The starting design is a nanobody that sits against a mostly helical face of its target, the phosphoribulokinase/uridine kinase domain-containing protein of Longimycelium tulufanense.

Target sequence: MVSARVVLLAGPSGSGKSTLAARLGWPTLRLDDFYRPGDDPLLPRDAEGAVDWEDPDAWNVDEALSAIAELATTGRVAAPVYAISENRPVGTQEVRLDGAPVFVAEGLFADRLVARCRAAGLLADAVVLAGRSIPSR

Starting nanobody: QVQLQESGGGLVQAGGSLRLSCAASGSIENVIQMTWYRQAPGKQREWVATMLPRGRLKYASSVEGRFTLSRDNAKNTVYLQMNSLKPEDTAVYYCNLISIEGEYWGQGTQVTVSS

The two are predicted to dock like this:
Amino acid sequence: MVSARVVLLAGPSGSGKSTLAARLGWPTLRLDDFYRPGDDPLLPRDAEGAVDWEDPDAWNVDEALSAIAELATTGRVAAPVYAISENRPVGTQEVRLDGAPVFVAEGLFADRLVARCRAAGLLADAVVLAGRSIPSR
Amino acid sequence: QVQLQESGGGLVQAGGSLRLSCAASGSIENVIQMTWYRQAPGKQREWVATMLPRGRLKYASSVEGRFTLSRDNAKNTVYLQMNSLKPEDTAVYYCNLISIEGEYWGQGTQVTVSS
């Protein structure tokens, strides 16, 4: 049995997944920081040649799974910080469990990790949120 | 589909050394991490050391400086070199592998460190 387990929170921007994660008070890994850099040749493109950021292949599922496994196993991970304005990682941020038995991983594509996390023995639960915005004011 | 076999355990006096091996067989694709855990009688399993992608290595504070991970890619084998062994290192040591396909465990190898 691994040391800690992950709750996956999936949903689009504005669905309230970050607000929910904050209310739980658990350590939280931001999965949307695992987008591929804008110059990555693996990025999917639409018919007009533009990057298709809605395609899950624009997001690095392997690096996200690695970060979840590392955090669950070792209790800490250095996660990328992705700048949307630059379409690339611009730094790292440490996420620590500090002994917590559960942490949250939240992002648009978090639902794409359910089968992998379950197979790896990492999954505590998965929640998919509808696209309703939470008022920011 | 992946089988893990630990070896190299045994009885050793305090201050001594052992090298554990974890050999992987079967379809070994897209490995995410390989971890050593240990479990002493009556205690919970504890993390020892993890080999991460791109050669990164992490160790529990209780073993850092004494234990070293390495690998032999040709043999699909990860090693745990254990130096300066202490009686509190006595445990069954388990190898764990996580890949994109799932999680796999070895059956364990006993390490006993006598005073």

Numbering runs sequentially along each chain, not by an antibody scheme. In CDR1, Ile32 rests on target Leu65 and Ser66, Gln33 on target Ala69, and Thr35 on target Thr73. Framework Trp47 meets target Thr74. CDR2 supplies salt bridges, from Arg54 to target Glu63 and from Arg56 and Lys58 to target Glu70, while Glu103 in CDR3 lies along target Ala119 and Ala120.

Every complex here is a computer model, and every outcome a prediction rather than a measurement. Each step makes replacements in the parent sequence, the best design so far, and is judged against it.

## Step 1: Position 100

What does Ile100Leu, a change of branching in CDR3, do?

Result: It is predicted to be tolerated, and the parent sequence stays. Both side chains only graze target Asp62, Leu65 and Arg116, so their shape probably matters little.

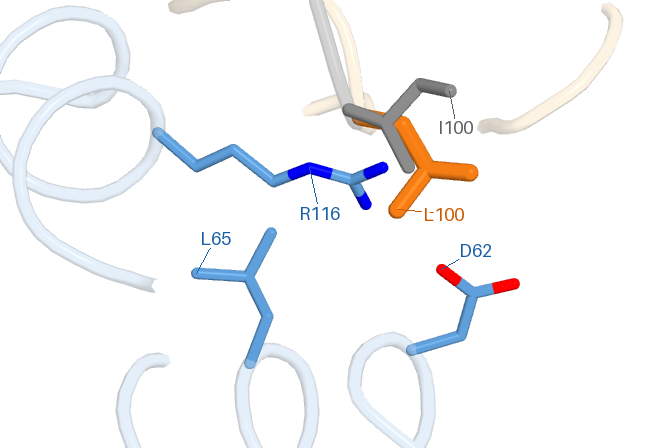
Ile100Leu beside target Asp62, Leu65 and Arg116, with the old side chain gray, the new orange and target residues blue. Dashes in these pictures mark polar contacts in a single prediction; some don't hold up in repeat predictions, and the text doesn't count them.

## Step 2: Positions 35 and 50

How does Thr35Ile/Thr50Leu, in CDR1 and CDR2, fare?

Result: Predicted affinity decreases sharply, and the nanobody cannot be placed reliably. In the parent, Thr35 lies against target Thr73, and Thr50 brushes target Thr73 and Thr74. Larger hydrophobic groups may crowd this patch, though neither replacement is tested alone.

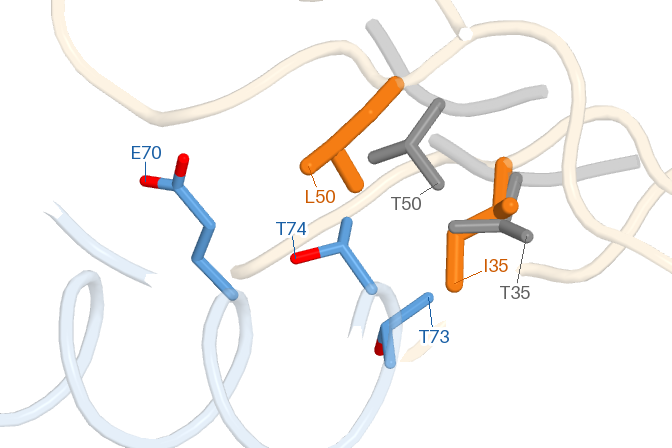
Thr35Ile/Thr50Leu with target Glu70, Thr73 and Thr74.

## Step 3: Position 53

What happens when Pro53Lys adds a positive charge to CDR2?

Result: It is predicted to strengthen binding and enters the parent sequence. Proline scarcely reaches target Ser66, whereas lysine forms a salt bridge with target Glu63. A long, positive side chain plausibly suits this acidic stretch of helix.

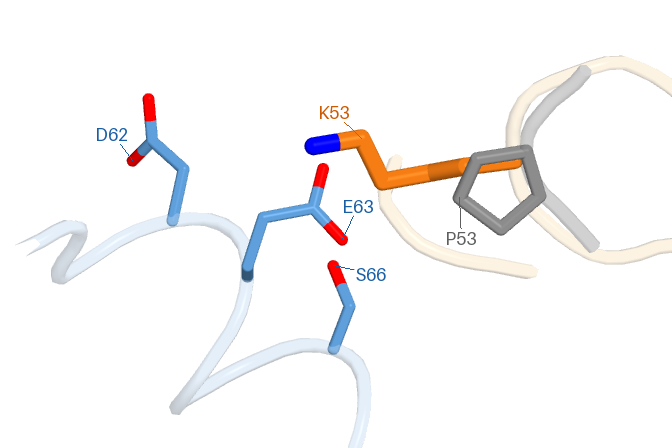
Pro53Lys near target Asp62, Glu63 and Ser66.

## Step 4: Position 33

What follows from Gln33Leu in CDR1?

Result: It is predicted to be severely damaging, leaving no dependable binding arrangement. Besides covering target Ala69, glutamine hydrogen-bonds to target Thr73 and the backbone of target Glu70. Leucine's side chain can make neither bond, which may matter in this parent.

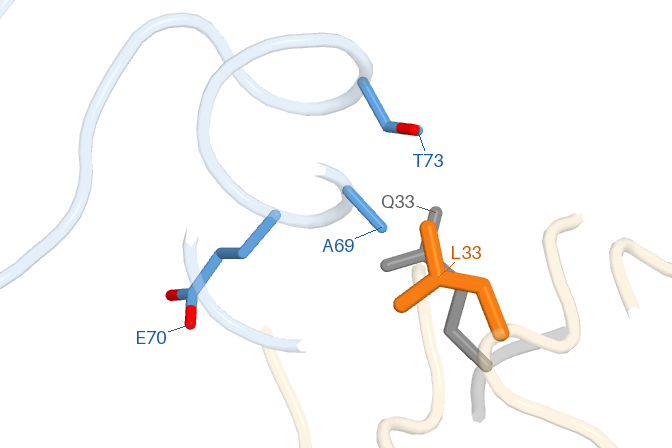
Gln33Leu with target Ala69, Glu70 and Thr73.

## Step 5: Positions 35 and 103

How does the interface respond to Thr35Ser/Glu103His?

Result: The modelled interface deteriorates. The smaller Ser35 hardly reaches target Thr73. His103 hydrogen-bonds to the backbone of target Ala120, but the backbone bond to target Ala119 disappears, as do the salt bridges from binder Lys53 and Lys58. Either replacement could be responsible.

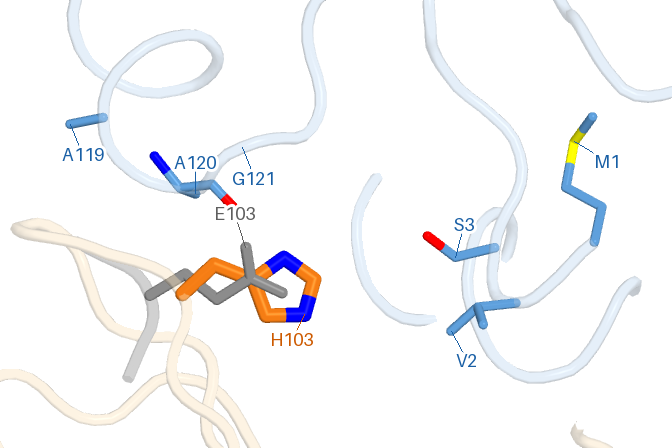
Glu103His near target Met1 to Ser3 and Ala119 to Gly121.

## Step 6: Position 100

Does a smaller, polar side chain, Ile100Thr, make a difference?

Result: Predicted affinity is essentially unchanged, and Ile100 stays. Threonine skims target Asp62, Leu65 and Arg116 just as isoleucine does. A new hydrogen bond from binder Tyr37 to target Ser3 brings no evident benefit.

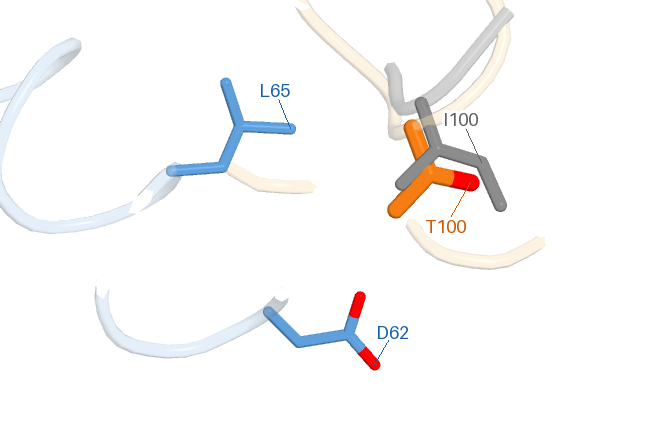
Ile100Thr beside target Asp62 and Leu65.

## Step 7: Position 98

What does Ile98Lys do in CDR3?

Result: It is predicted to be tolerated, and the parent sequence stands. Isoleucine only brushes target Ala120 and Leu122, while the longer lysine hydrogen-bonds to the backbone of the first and leans on the second. Losses elsewhere, including bonds from binder Gln33 and Lys58 to target Glu70, may offset that gain.

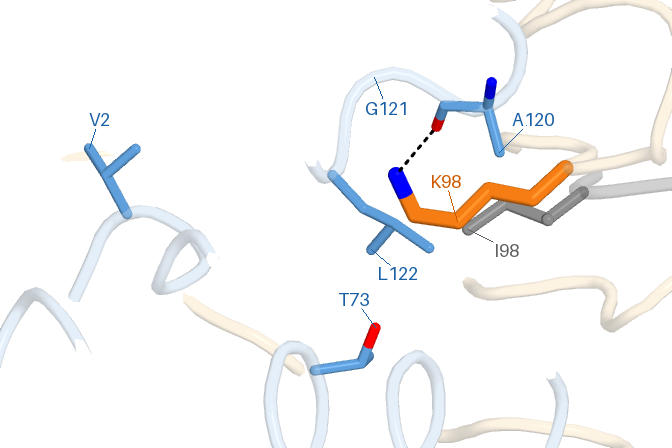
Ile98Lys with target Val2, Thr73 and Ala120 to Leu122.

## Step 8: Positions 54 and 102

How do two aromatic replacements, Arg54Tyr/Gly102Trp, fare?

Result: Together they are predicted to weaken binding greatly. Tyr54 trades a salt bridge with target Glu63 for a hydrogen bond, and Trp102 presses on target Ala119, which glycine only grazes. Binder Gln33 and Lys58 lose their bonds to target Glu70. Lost charge, added bulk or both may be the cause.

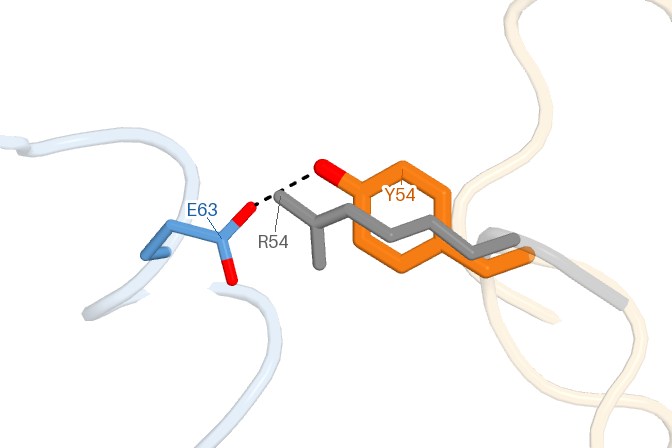
Arg54Tyr beside target Glu63.

## Step 9: Positions 53 and 58

What if Lys53Gly/Lys58Leu replaces both CDR2 lysines?

Result: Predicted affinity decreases steeply, and the nanobody docks differently. The lysines' salt bridges to target Glu63 and Glu70 vanish, and Leu58 lands on target Pro101 and Val102. Positive charge may help orient CDR2, though glycine could also loosen the loop.

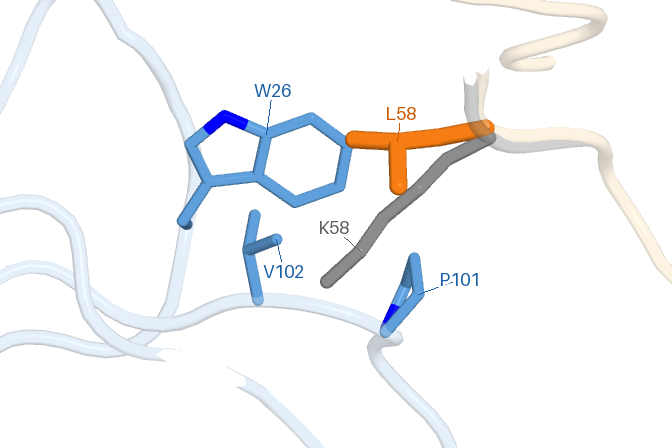
Lys58Leu near target Trp26, Pro101 and Val102, with the old binder laid onto the new pose.

## Step 10: Positions 33 and 98

What comes of the pair Gln33Ser/Ile98Lys?

Result: Predicted affinity holds about level, so the parent sequence remains. The short Ser33 makes no lasting contact, giving up glutamine's hydrogen bonds. Lys98 again engages target Ala120 and Leu122, which may compensate.

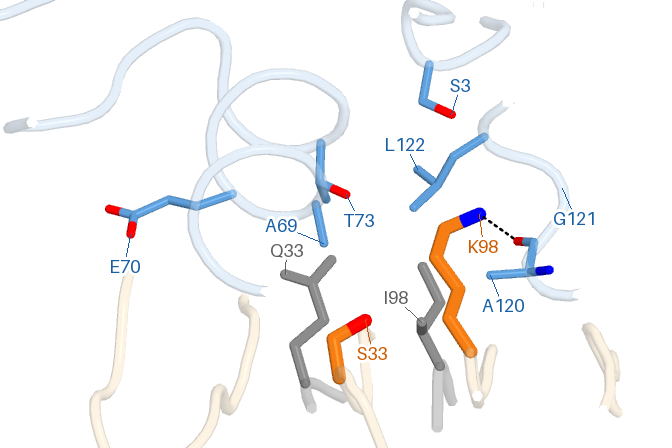
Gln33Ser/Ile98Lys with target Ala69, Glu70, Thr73, Ala120 and Leu122.

## Step 11: Position 32

What is the effect of Ile32His in CDR1?

Result: The modelled interface deteriorates badly. Histidine still meets target Leu65, adds target Asp62 and hydrogen-bonds to target Ser66, so the contacts do not explain the decline. Perhaps a polar ring suits the target's leucine less well than isoleucine does.

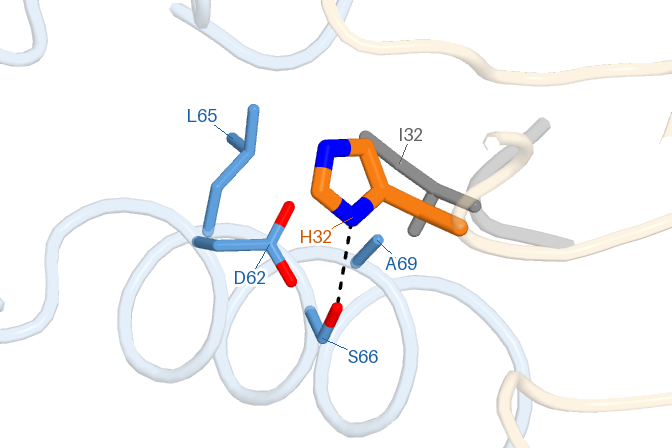
Ile32His among target Asp62, Leu65, Ser66 and Ala69.

## Step 12: Position 33

How does a short, branched side chain fare in Gln33Thr?

Result: It is predicted to be highly damaging. Threonine touches target Ala69 and Thr73 without glutamine's hydrogen bonds. Binder Thr35 loses target Thr73 and binder Lys53 loses its salt bridge, while new framework contacts appear, suggesting a less favorable seating.

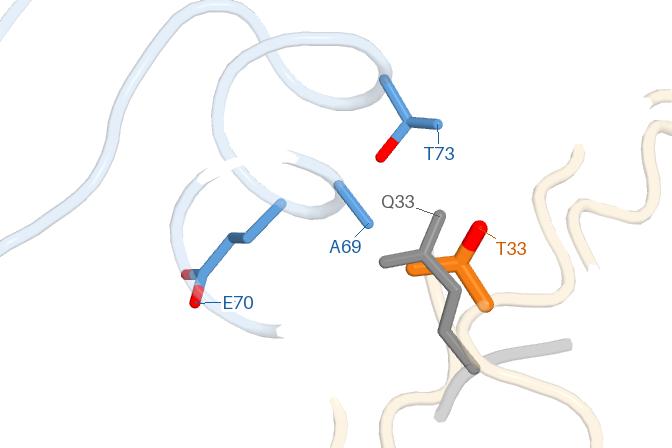
Gln33Thr with target Ala69, Glu70 and Thr73.

## Step 13: Position 52

What does another positive charge in CDR2, Leu52Arg, bring?

Result: Predicted affinity decreases greatly, and no trustworthy placement emerges. Leucine lies against target Glu70, which binder Arg56 and Lys58 already pair with. Arginine may fit poorly there or crowd like charges together.

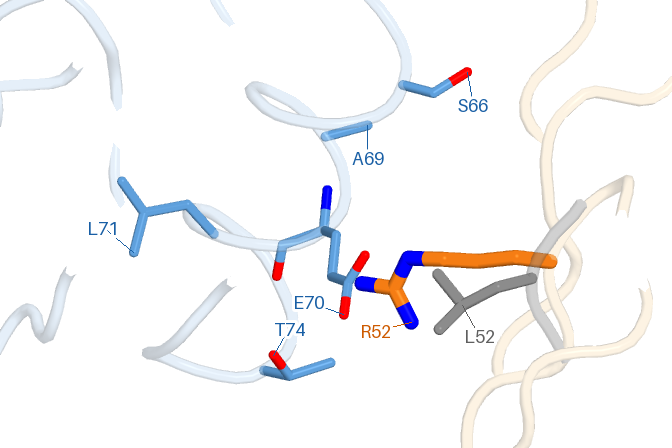
Leu52Arg laid onto the earlier design's pose, near target Ser66, Ala69, Glu70, Leu71 and Thr74.

## Step 14: Positions 33 and 98

What comes of the pair Gln33Leu/Ile98Lys?

Result: It is predicted to be advantageous, and both replacements join the parent sequence. Leu33 keeps a hydrophobic contact with target Ala69, while Lys98 bonds to the backbone of target Ala120 and rests on target Leu122. Glutamine's hydrogen bonds and the salt bridges from binder Lys53 and Lys58 are lost.

Separately, Leu33 is predicted to be very damaging and Lys98 neutral, so the gain belongs to the combination. Lysine may provide an anchor that lets leucine settle, although the contacts alone do not establish this.

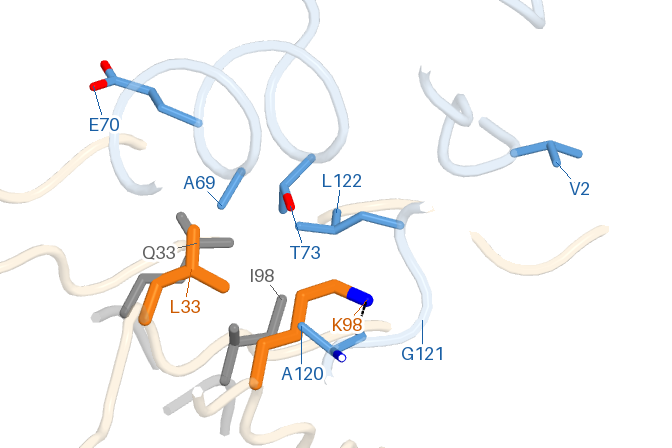
Gln33Leu/Ile98Lys with target Ala69, Glu70, Thr73, Ala120 and Leu122.

## Step 15: Positions 101 and 103

What if Glu101Trp/Glu103Ile makes CDR3 more hydrophobic?

Result: This is predicted to weaken binding drastically, and the nanobody's position becomes uncertain. In the parent, Glu101 grazes target Ala119, while Glu103 pairs backbones with that alanine and lies on target Ala120. Either replacement might disturb the loop shape that this pairing needs.

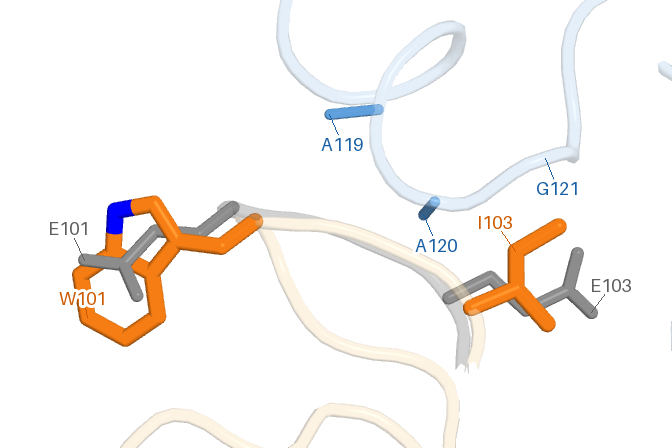
Glu101Trp/Glu103Ile beside target Ala119, Ala120 and Gly121.

## Step 16: Positions 35 and 102

How does Thr35Val/Gly102Met fare?

Result: It is predicted to be severely damaging, with no convincing complex. Valine removes a hydroxyl beside target Thr73, and methionine adds bulk where glycine skirts target Ala119 and Ala120. Either could upset the fit, and their effects cannot be separated.

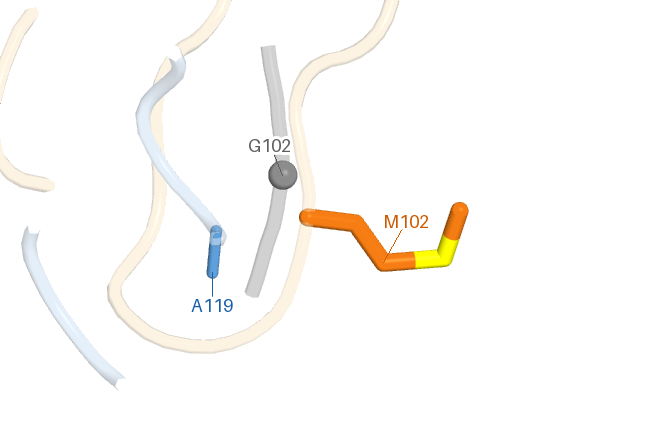
Gly102Met beside target Ala119.

## What this target wants

The best design comes from step 14 and carries Gln33Leu/Pro53Lys/Ile98Lys. Its interface is modelled with confidence, and its predicted binding is far better than that of the starting design.

Final nanobody: QVQLQESGGGLVQAGGSLRLSCAASGSIENVILMTWYRQAPGKQREWVATMLKRGRLKYASSVEGRFTLSRDNAKNTVYLQMNSLKPEDTAVYYCNLKSIEGEYWGQGTQVTVSS

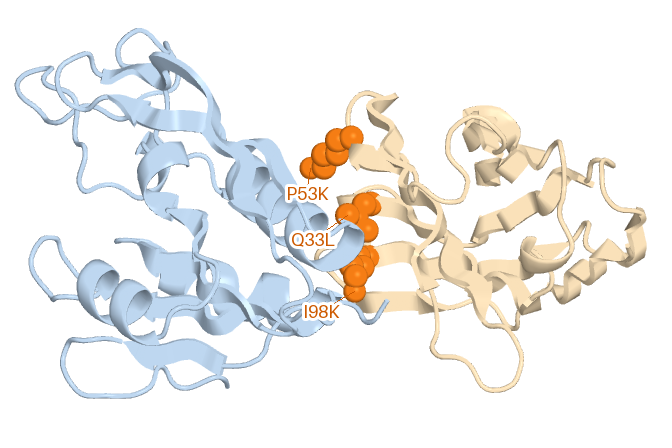
The final complex, target pale blue and binder pale orange, with side chains that differ from the start as orange spheres.

The predictions favor a largely hydrophobic center, with binder Ile32 on target Leu65, Leu33 on target Ala69, Thr35 on target Thr73, Trp47 on target Thr74 and Leu52 against target Glu70. Beside it they favor positive charge, with Arg54 and Arg56 pairing with target Glu63 and Glu70. Binder Lys53 helps when introduced, although its salt bridge does not persist.

In CDR3, the models favor hydrogen bonds to the target's backbone, from Lys98 to target Ala120 and from the Glu103 backbone to target Ala119. Leu33 is favored only alongside Lys98. Binder position 100, which ends up against target Arg116, accepts leucine or threonine in earlier parents.

The predictions argue against binder His32, Arg52, and Leu33 or Thr33 on their own. Less certainly, since the evidence comes from paired replacements, they also discourage altering Thr35, stripping positive charge from CDR2, and placing bulky hydrophobic side chains at binder positions 101 to 103.